# Fitting an antibody to an acidic helical face of dihydroneopterin aldolase

This site on 7,8-dihydroneopterin aldolase from Alteromonadaceae posed a problem of mixed chemistry. Hydrophobic side chains lay among glutamates, asparagines and histidines, so an antibody Fv had to cover them while finding partners for the polar groups it took out of water. All structures and binding outcomes here came from computation, and none was measured.

Target sequence: MDKIIIQGLEVKSLIGVYDWERKAKQALLIDIELNVDLSVAAKSDNVSDTIDYAALALAVEEIANNSEFQLLEALASHIIEHLLSYQGVENAKLAITKPNILPNAVAVTVELSRESN

Starting design: VH: EVQLVESGGGLVQPGGSLRLSCAASGLLGDFYIMRWVRQAPGKGLEWVSLINSFGQIHYADSVKGRFIISRHNSKNILYLQMNSLRAEDTAVYFCARWDYLTLEEVWGQGTAVTVSA VL: DIQLTQSPSFLSASVGDRVTITCRASQGIDRFLAWYQQKPGRAPKLLIYAASRLQSGVPSRFSGSGSGTVFTLTISSLQPEDFATYYCQQSESTPWTFGQGTKLEIK

Numbering is sequential along each chain. Binder residues carry VH or VL, and residues without a chain label belong to the target.

In the starting model, VH Phe54 rested against Ile63, Phe69 and His78, while VH Trp98 and VH Tyr100 hydrogen-bonded to Glu62 and Asn66, respectively. VL Phe32 lay across Glu62 and Asn65, and VL Arg31 formed a salt bridge with Glu61.

## 1. VL F32Y

VL F32Y likely made a far looser binder than the starting design. The phenylalanine had covered Glu62 and Asn65, but with tyrosine no reliable binding geometry emerged. Perhaps the added hydroxyl lacked room or a partner.

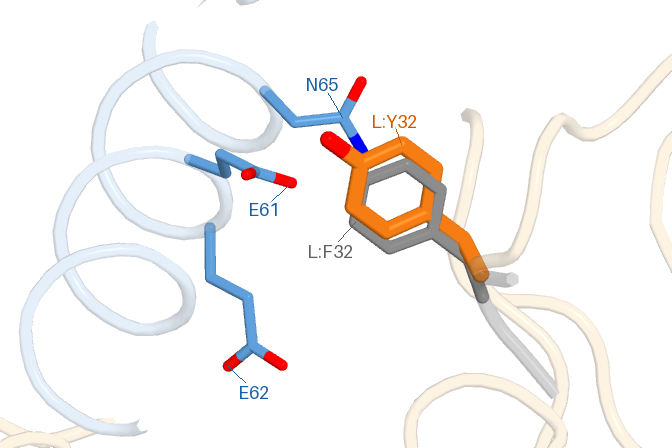
VL F32Y, with the old side chain in gray, the new one in orange, and target Glu61, Glu62 and Asn65 in blue. Each close-up shows one of several predicted models, with close polar atoms joined by dashes; the text goes by what most predictions agree on, which may be fewer bonds.

## 2. VH Y100W

The VH Y100W candidate was expected to bind more tightly than the starting design. Tryptophan kept the packing against Glu62 and Ile63 and traded the hydrogen bond to Asn66 for packing. It also hydrogen-bonded to Glu62 and, through its backbone, to His82, while VH Leu101 reached Ser85. The broader indole, with an NH suited to a carboxylate, plausibly matched this surface better. The replacement was carried forward.

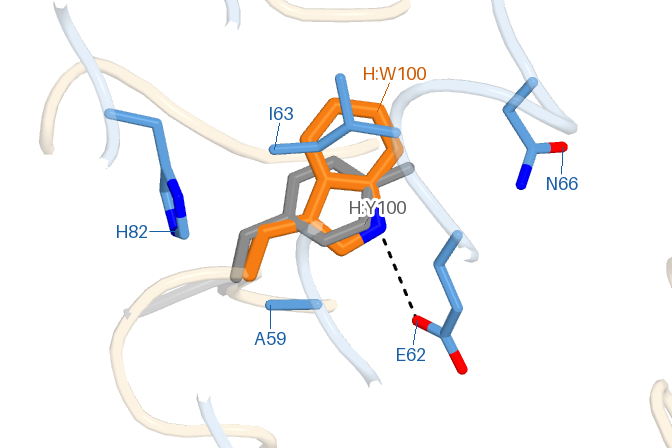
VH Y100W among target Ala59, Glu62, Ile63, Asn66 and His82.

## 3. VL F32L

VL F32L was predicted to be strongly unfavorable relative to the best design so far. Without the ring over Glu62 and Asn65, the antibody could not be placed with confidence. Since tyrosine had also fared badly, the position seemed to prefer a flat, unsubstituted ring.

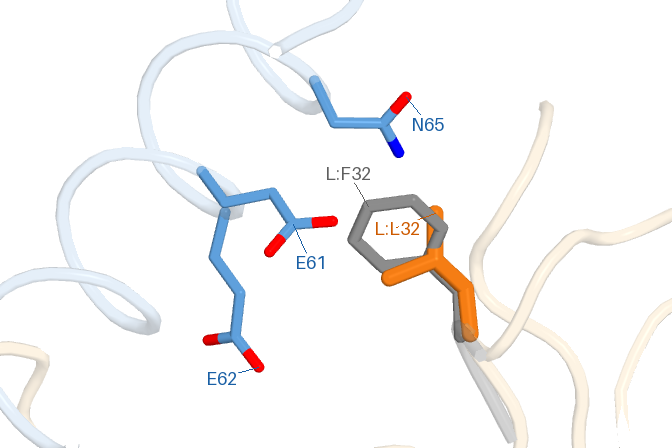
VL F32L laid onto the earlier pose, beside target Glu61, Glu62 and Asn65.

## 4. VH I33T and VL S91A

Carrying VH I33T and VL S91A, the modelled complex appeared far less stable than the best design so far. Threonine only grazed Asn66, where isoleucine had packed, and the backbone hydrogen bond from VL position 91 moved from Asn65 to Lys25. VH His58 reached Glu68, but VH Trp100 lost its hydrogen bond to Glu62, and VL packing on Glu62 and Leu58 diminished. Neither replacement could be blamed alone.

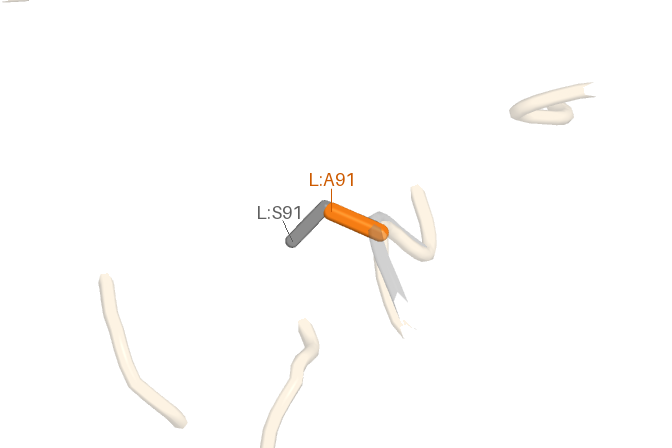
VL S91A, with the old binder laid onto the new pose.

## 5. VH F54P

With VH F54P, predicted affinity fell below that of the best design so far. Proline retained Phe69 and His78 but lost Ile63, and the antibody shifted. VH Phe31 moved onto Ile63 and His78, VH Leu101 left Ser85 and Tyr86, and the hydrogen bond from VH Trp100 to Glu62 broke. VH Asp30 also approached Glu81, probably adding repulsion.

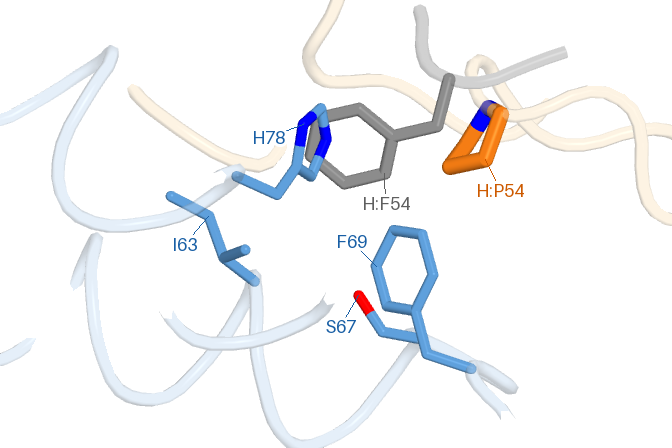
VH F54P against target Ile63, Ser67, Phe69 and His78.

## 6. VH I33S and F54Y, VL F32W and E92R

Together, VH I33S, VH F54Y, VL F32W and VL E92R likely gave a much looser binder than the best design so far. The original residues had engaged Asn65, Asn66 and the Phe69 patch, among others. No dependable complex remained to explain the result, although disturbing VL Phe32 was an obvious suspect.

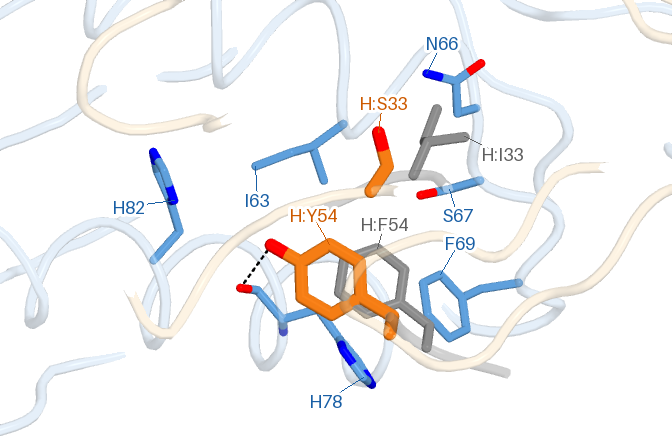
VH F54Y and VH I33S near target Ile63, Asn66, Phe69 and His78.

## 7. VH W98N

One would have expected VH W98N to bind far more weakly than the best design so far. Tryptophan had both packed against Glu62 and hydrogen-bonded to it, whereas asparagine made no lasting contact. An amide can donate hydrogen bonds too, but this one was presumably too short to reach. VH Trp100 also lost its bond to Glu62, and VH Leu101 left Ser85.

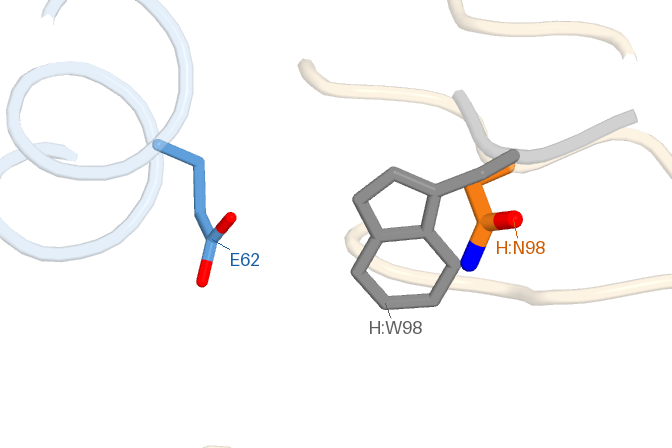
VH W98N beside target Glu62.

## 8. VH F54L

VH F54L was computed to be highly unfavorable against the best design so far. Leucine held Phe69 but gave up Ile63 and His78. Although VH His58 met Glu68, the hydrogen bonds from VH Asn52 to the Asn66 backbone and from VH Trp100 to Glu62 disappeared. As with proline, a smaller nonpolar side chain apparently could not span the patch.

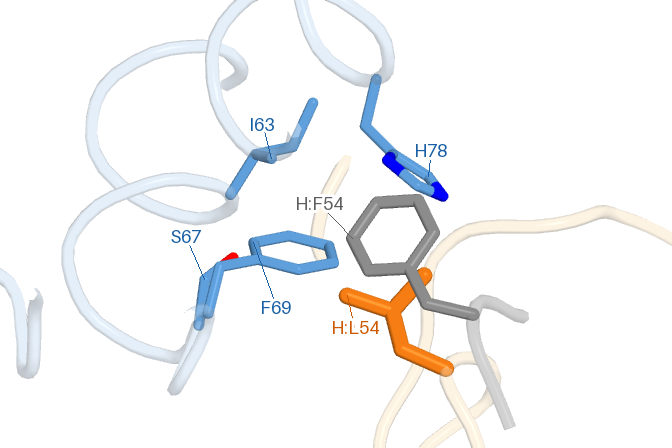
VH F54L against target Ile63, Ser67, Phe69 and His78.

## 9. VH F31W

With VH F31W, the modelled complex appeared about as stable as the best design so far. Tryptophan kept the packing on Glu81 and His82, extended it to His78 and hydrogen-bonded to Ser85. These additions brought no evident advantage, for reasons the contacts did not reveal, and phenylalanine stayed.

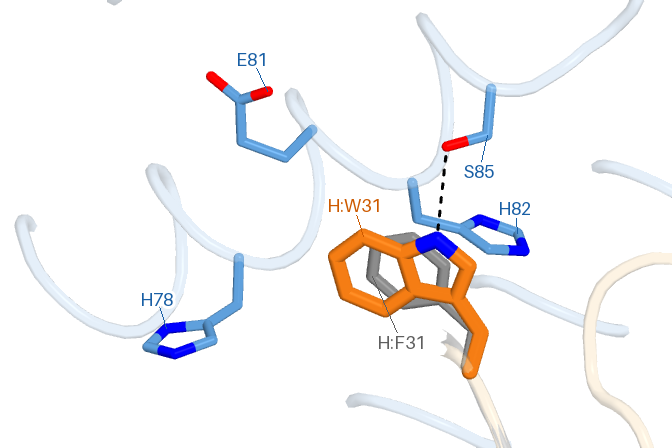
VH F31W beside target His78, Glu81, His82 and Ser85.

## 10. VH F31I, W100F and L103V, VL F32E

After VH F31I, VH W100F, VH L103V and VL F32E, predicted affinity dropped far below that of the best design so far. No trustworthy pose emerged. The replacements removed the indole bonded to Glu62, shrank the side chains facing Glu81 and Ala55, and put a carboxylate where a ring had covered Glu62. Any of these could have contributed.

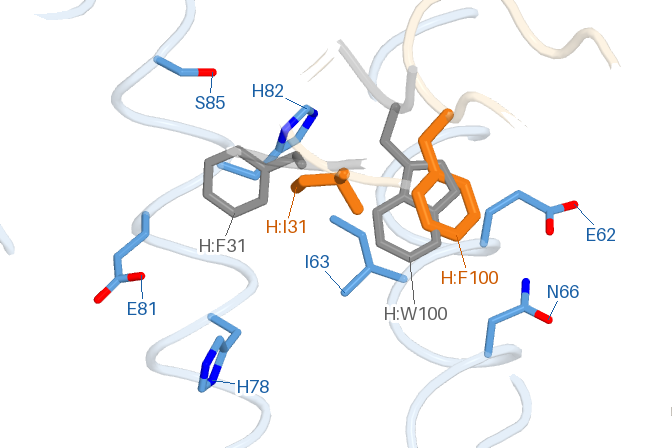
VH W100F and VH F31I near target Glu62, Ile63, Asn66, Glu81 and His82.

## 11. VH W98Y and W100Y

VH W98Y with VH W100Y likely made a far looser binder than the best design so far. VH Tyr98 still hydrogen-bonded to Glu62 but stopped packing against it, while VH Tyr100 kept its packing and lost the bonds to Glu62 and His82. The antibody shifted, moving VH Phe31 from Glu81 and His82 to Ile63 and His78 and breaking the VH Asn52 bond to Asn66. The tyrosines seemingly could not maintain the same seating.

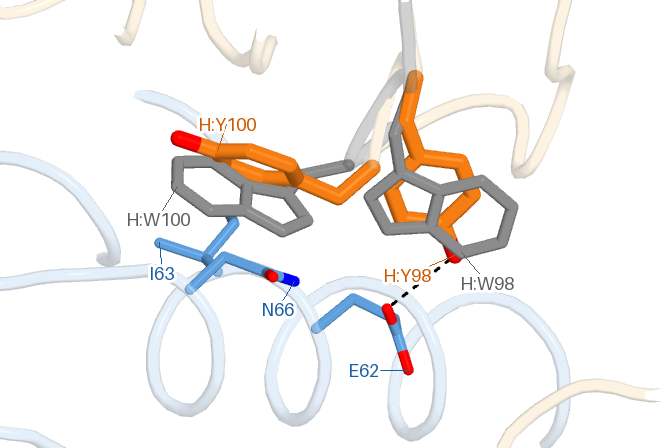
VH W100Y and VH W98Y near target Glu62, Ile63 and Asn66, with the old binder laid onto the new pose.

## 12. VH F54L, Q56M and H58F, VL S93Y

The candidate with VH F54L, VH Q56M, VH H58F and VL S93Y was expected to bind much more weakly than the best design so far. Its placement was uncertain. VH F54L had already been costly alone, and methionine lacked the amide of VH Gln56, which had bonded to the Glu68 backbone. VH His58 and VL Ser93 had only brushed the target.

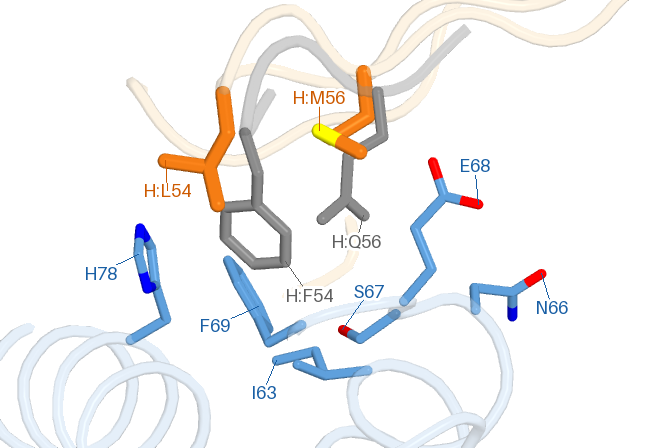
VH Q56M and VH F54L laid onto the earlier pose, near target Ile63, Glu68, Phe69 and His78.

## 13. VH L101R and VL E92H

VH L101R with VL E92H was predicted to be favorable relative to the best design so far. Arginine kept the packing on Tyr86 and exchanged Ser85 for His82, while histidine preserved the backbone bonds to Lys25 and Asn65. VL Asp30 gained a salt bridge with Lys12 as VL Arg31 lost its bridge with Glu61. A more positive binder may have suited this acidic face, though neither replacement was isolated. Both were carried forward.

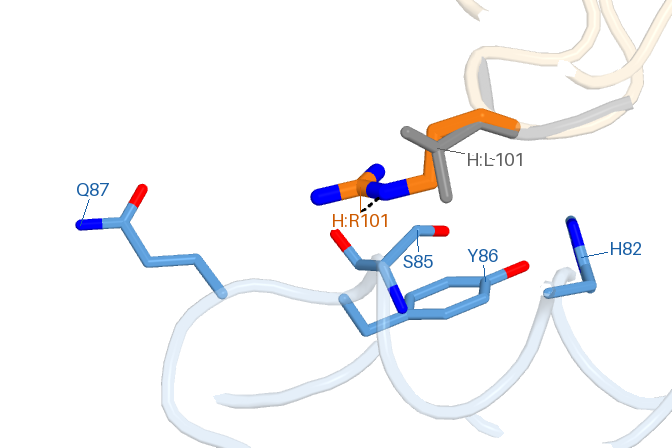
VH L101R beside target His82, Ser85, Tyr86 and Gln87.

## 14. VH F31S, L50I, Q56Y and R101S

Carrying VH F31S, L50I, Q56Y and R101S, the modelled complex appeared far less stable than the best design so far. With no convincing pose, the cause remained unclear. The serines removed bulk that had met Glu81, His82, Ser85 and Tyr86, and tyrosine replaced the glutamine bonded to Glu68. VH Leu50 had hardly reached Asn66.

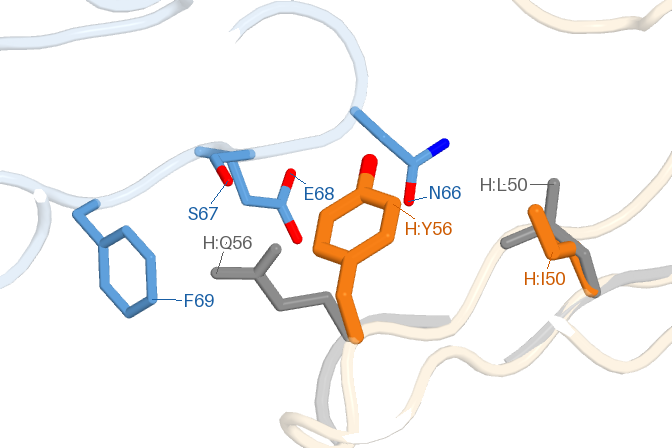
VH Q56Y and VH L50I laid onto the earlier pose, near target Asn66, Ser67, Glu68 and Phe69.

## 15. VH H58K and W98R, VL D30G and H92E

With VH H58K, VH W98R, VL D30G and VL H92E, predicted affinity rose above that of the best design so far. Lysine turned a glancing contact with Glu68 into a salt bridge, and arginine formed another with Glu62 in place of tryptophan's hydrogen bond and packing. Unlike asparagine or tyrosine, arginine offered both length and positive charge.

VL Gly30 gave up the Lys12 bridge, and the restored VL Glu92 kept the same backbone bonds. VH Trp100 regained its backbone bond to His82 and VH Leu103 packed against Ala59, while VL Tyr49 eased off Leu58. The new charge pairs plausibly helped, but the gain belonged to the whole set, which was carried forward.

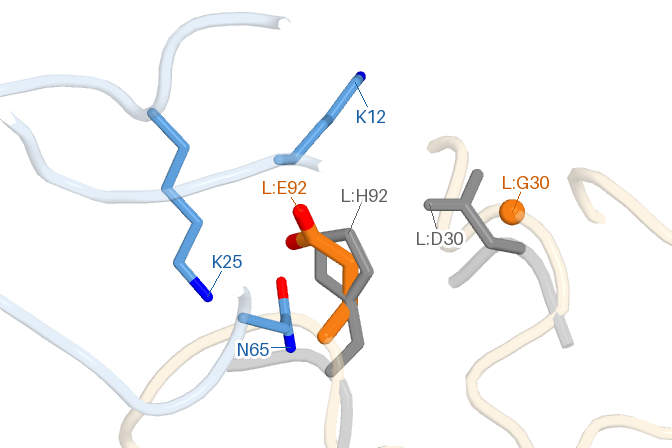
VL H92E and VL D30G near target Lys12, Lys25 and Asn65.

## 16. VH F31L and F54W

VH F31L with VH F54W likely produced a much looser binder than the best design so far. Leucine kept His82 but lost Glu81, while tryptophan still covered Ile63, Phe69 and His78. VH Arg101 reached Ser85, and VH Trp100 lost its backbone bond to His82. These modest changes did not fully explain so large a decline.

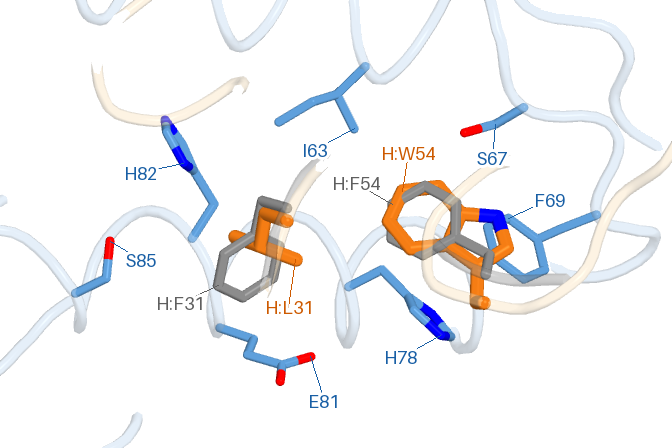
VH F54W and VH F31L near target Ile63, Phe69, His78, Glu81 and His82.

## 17. VH F31A and VL Y49E

One would have expected VH F31A with VL Y49E to bind more weakly than the best design so far. Alanine lost Glu81 and scarcely reached His82. Glutamate packed against Leu58, which tyrosine had only skimmed, but brought negative charge near Glu62. Although VH Leu103 met Leu58 and VL Trp96 met Asn66, VL Arg53 left Leu58, and VH Trp100 lost its Glu62 packing and His82 bond. Lost packing and repulsion may both have mattered, and neither replacement was kept.

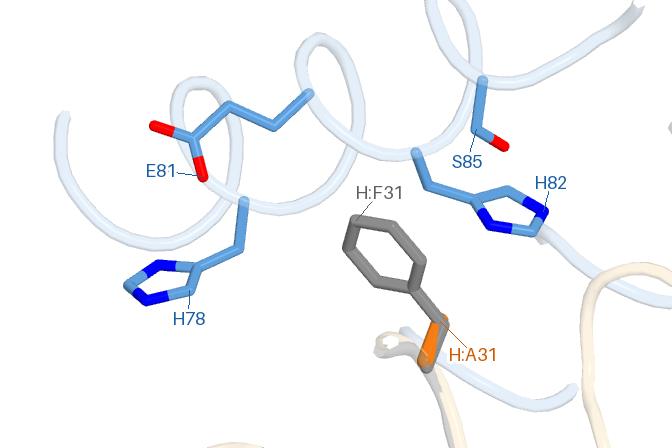
VH F31A beside target His78, Glu81, His82 and Ser85.

## The final design and what the target wanted

Candidate 15 was the overall best, predicted to bind far better than the start. It carried VH H58K, W98R, Y100W and L101R, together with VL D30G.

Final design: VH: EVQLVESGGGLVQPGGSLRLSCAASGLLGDFYIMRWVRQAPGKGLEWVSLINSFGQIKYADSVKGRFIISRHNSKNILYLQMNSLRAEDTAVYFCARRDWRTLEEVWGQGTAVTVSA VL: DIQLTQSPSFLSASVGDRVTITCRASQGIGRFLAWYQQKPGRAPKLLIYAASRLQSGVPSRFSGSGSGTVFTLTISSLQPEDFATYYCQQSESTPWTFGQGTKLEIK

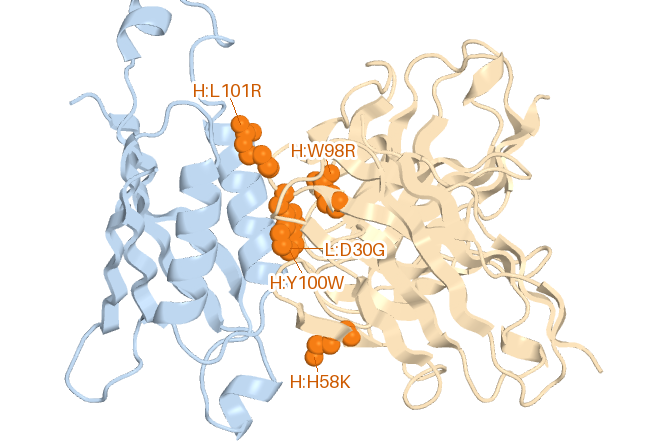
The final complex, with the target in pale blue, the binder in pale orange and the side chains that differ from the start as orange spheres.

The predictions favored particular aromatic shapes: tryptophan at VH 100 over Glu62, Ile63 and Asn66, phenylalanine at VH 54 across Ile63, Phe69 and His78, and phenylalanine at VL 32 against Asn65. VH 31 accepted either phenylalanine or tryptophan against Glu81 and His82.

Around these rings, they favored long, positive side chains, with VH Arg98 facing Glu62, VH Lys58 facing Glu68 and VH Arg101 lying against Tyr86, although each arrived with other replacements. VL Arg31 paired with Glu61. VH Asn52 and VH Gln56 supplied amides for the target's backbone, while VL Ser91 and VL Glu92 bonded through their own.

The predictions argued against altering VL Phe32, shrinking VH Phe54 or placing a short side chain at VH 98 and, more tentatively, against bringing carboxylates near Glu62 or Glu81.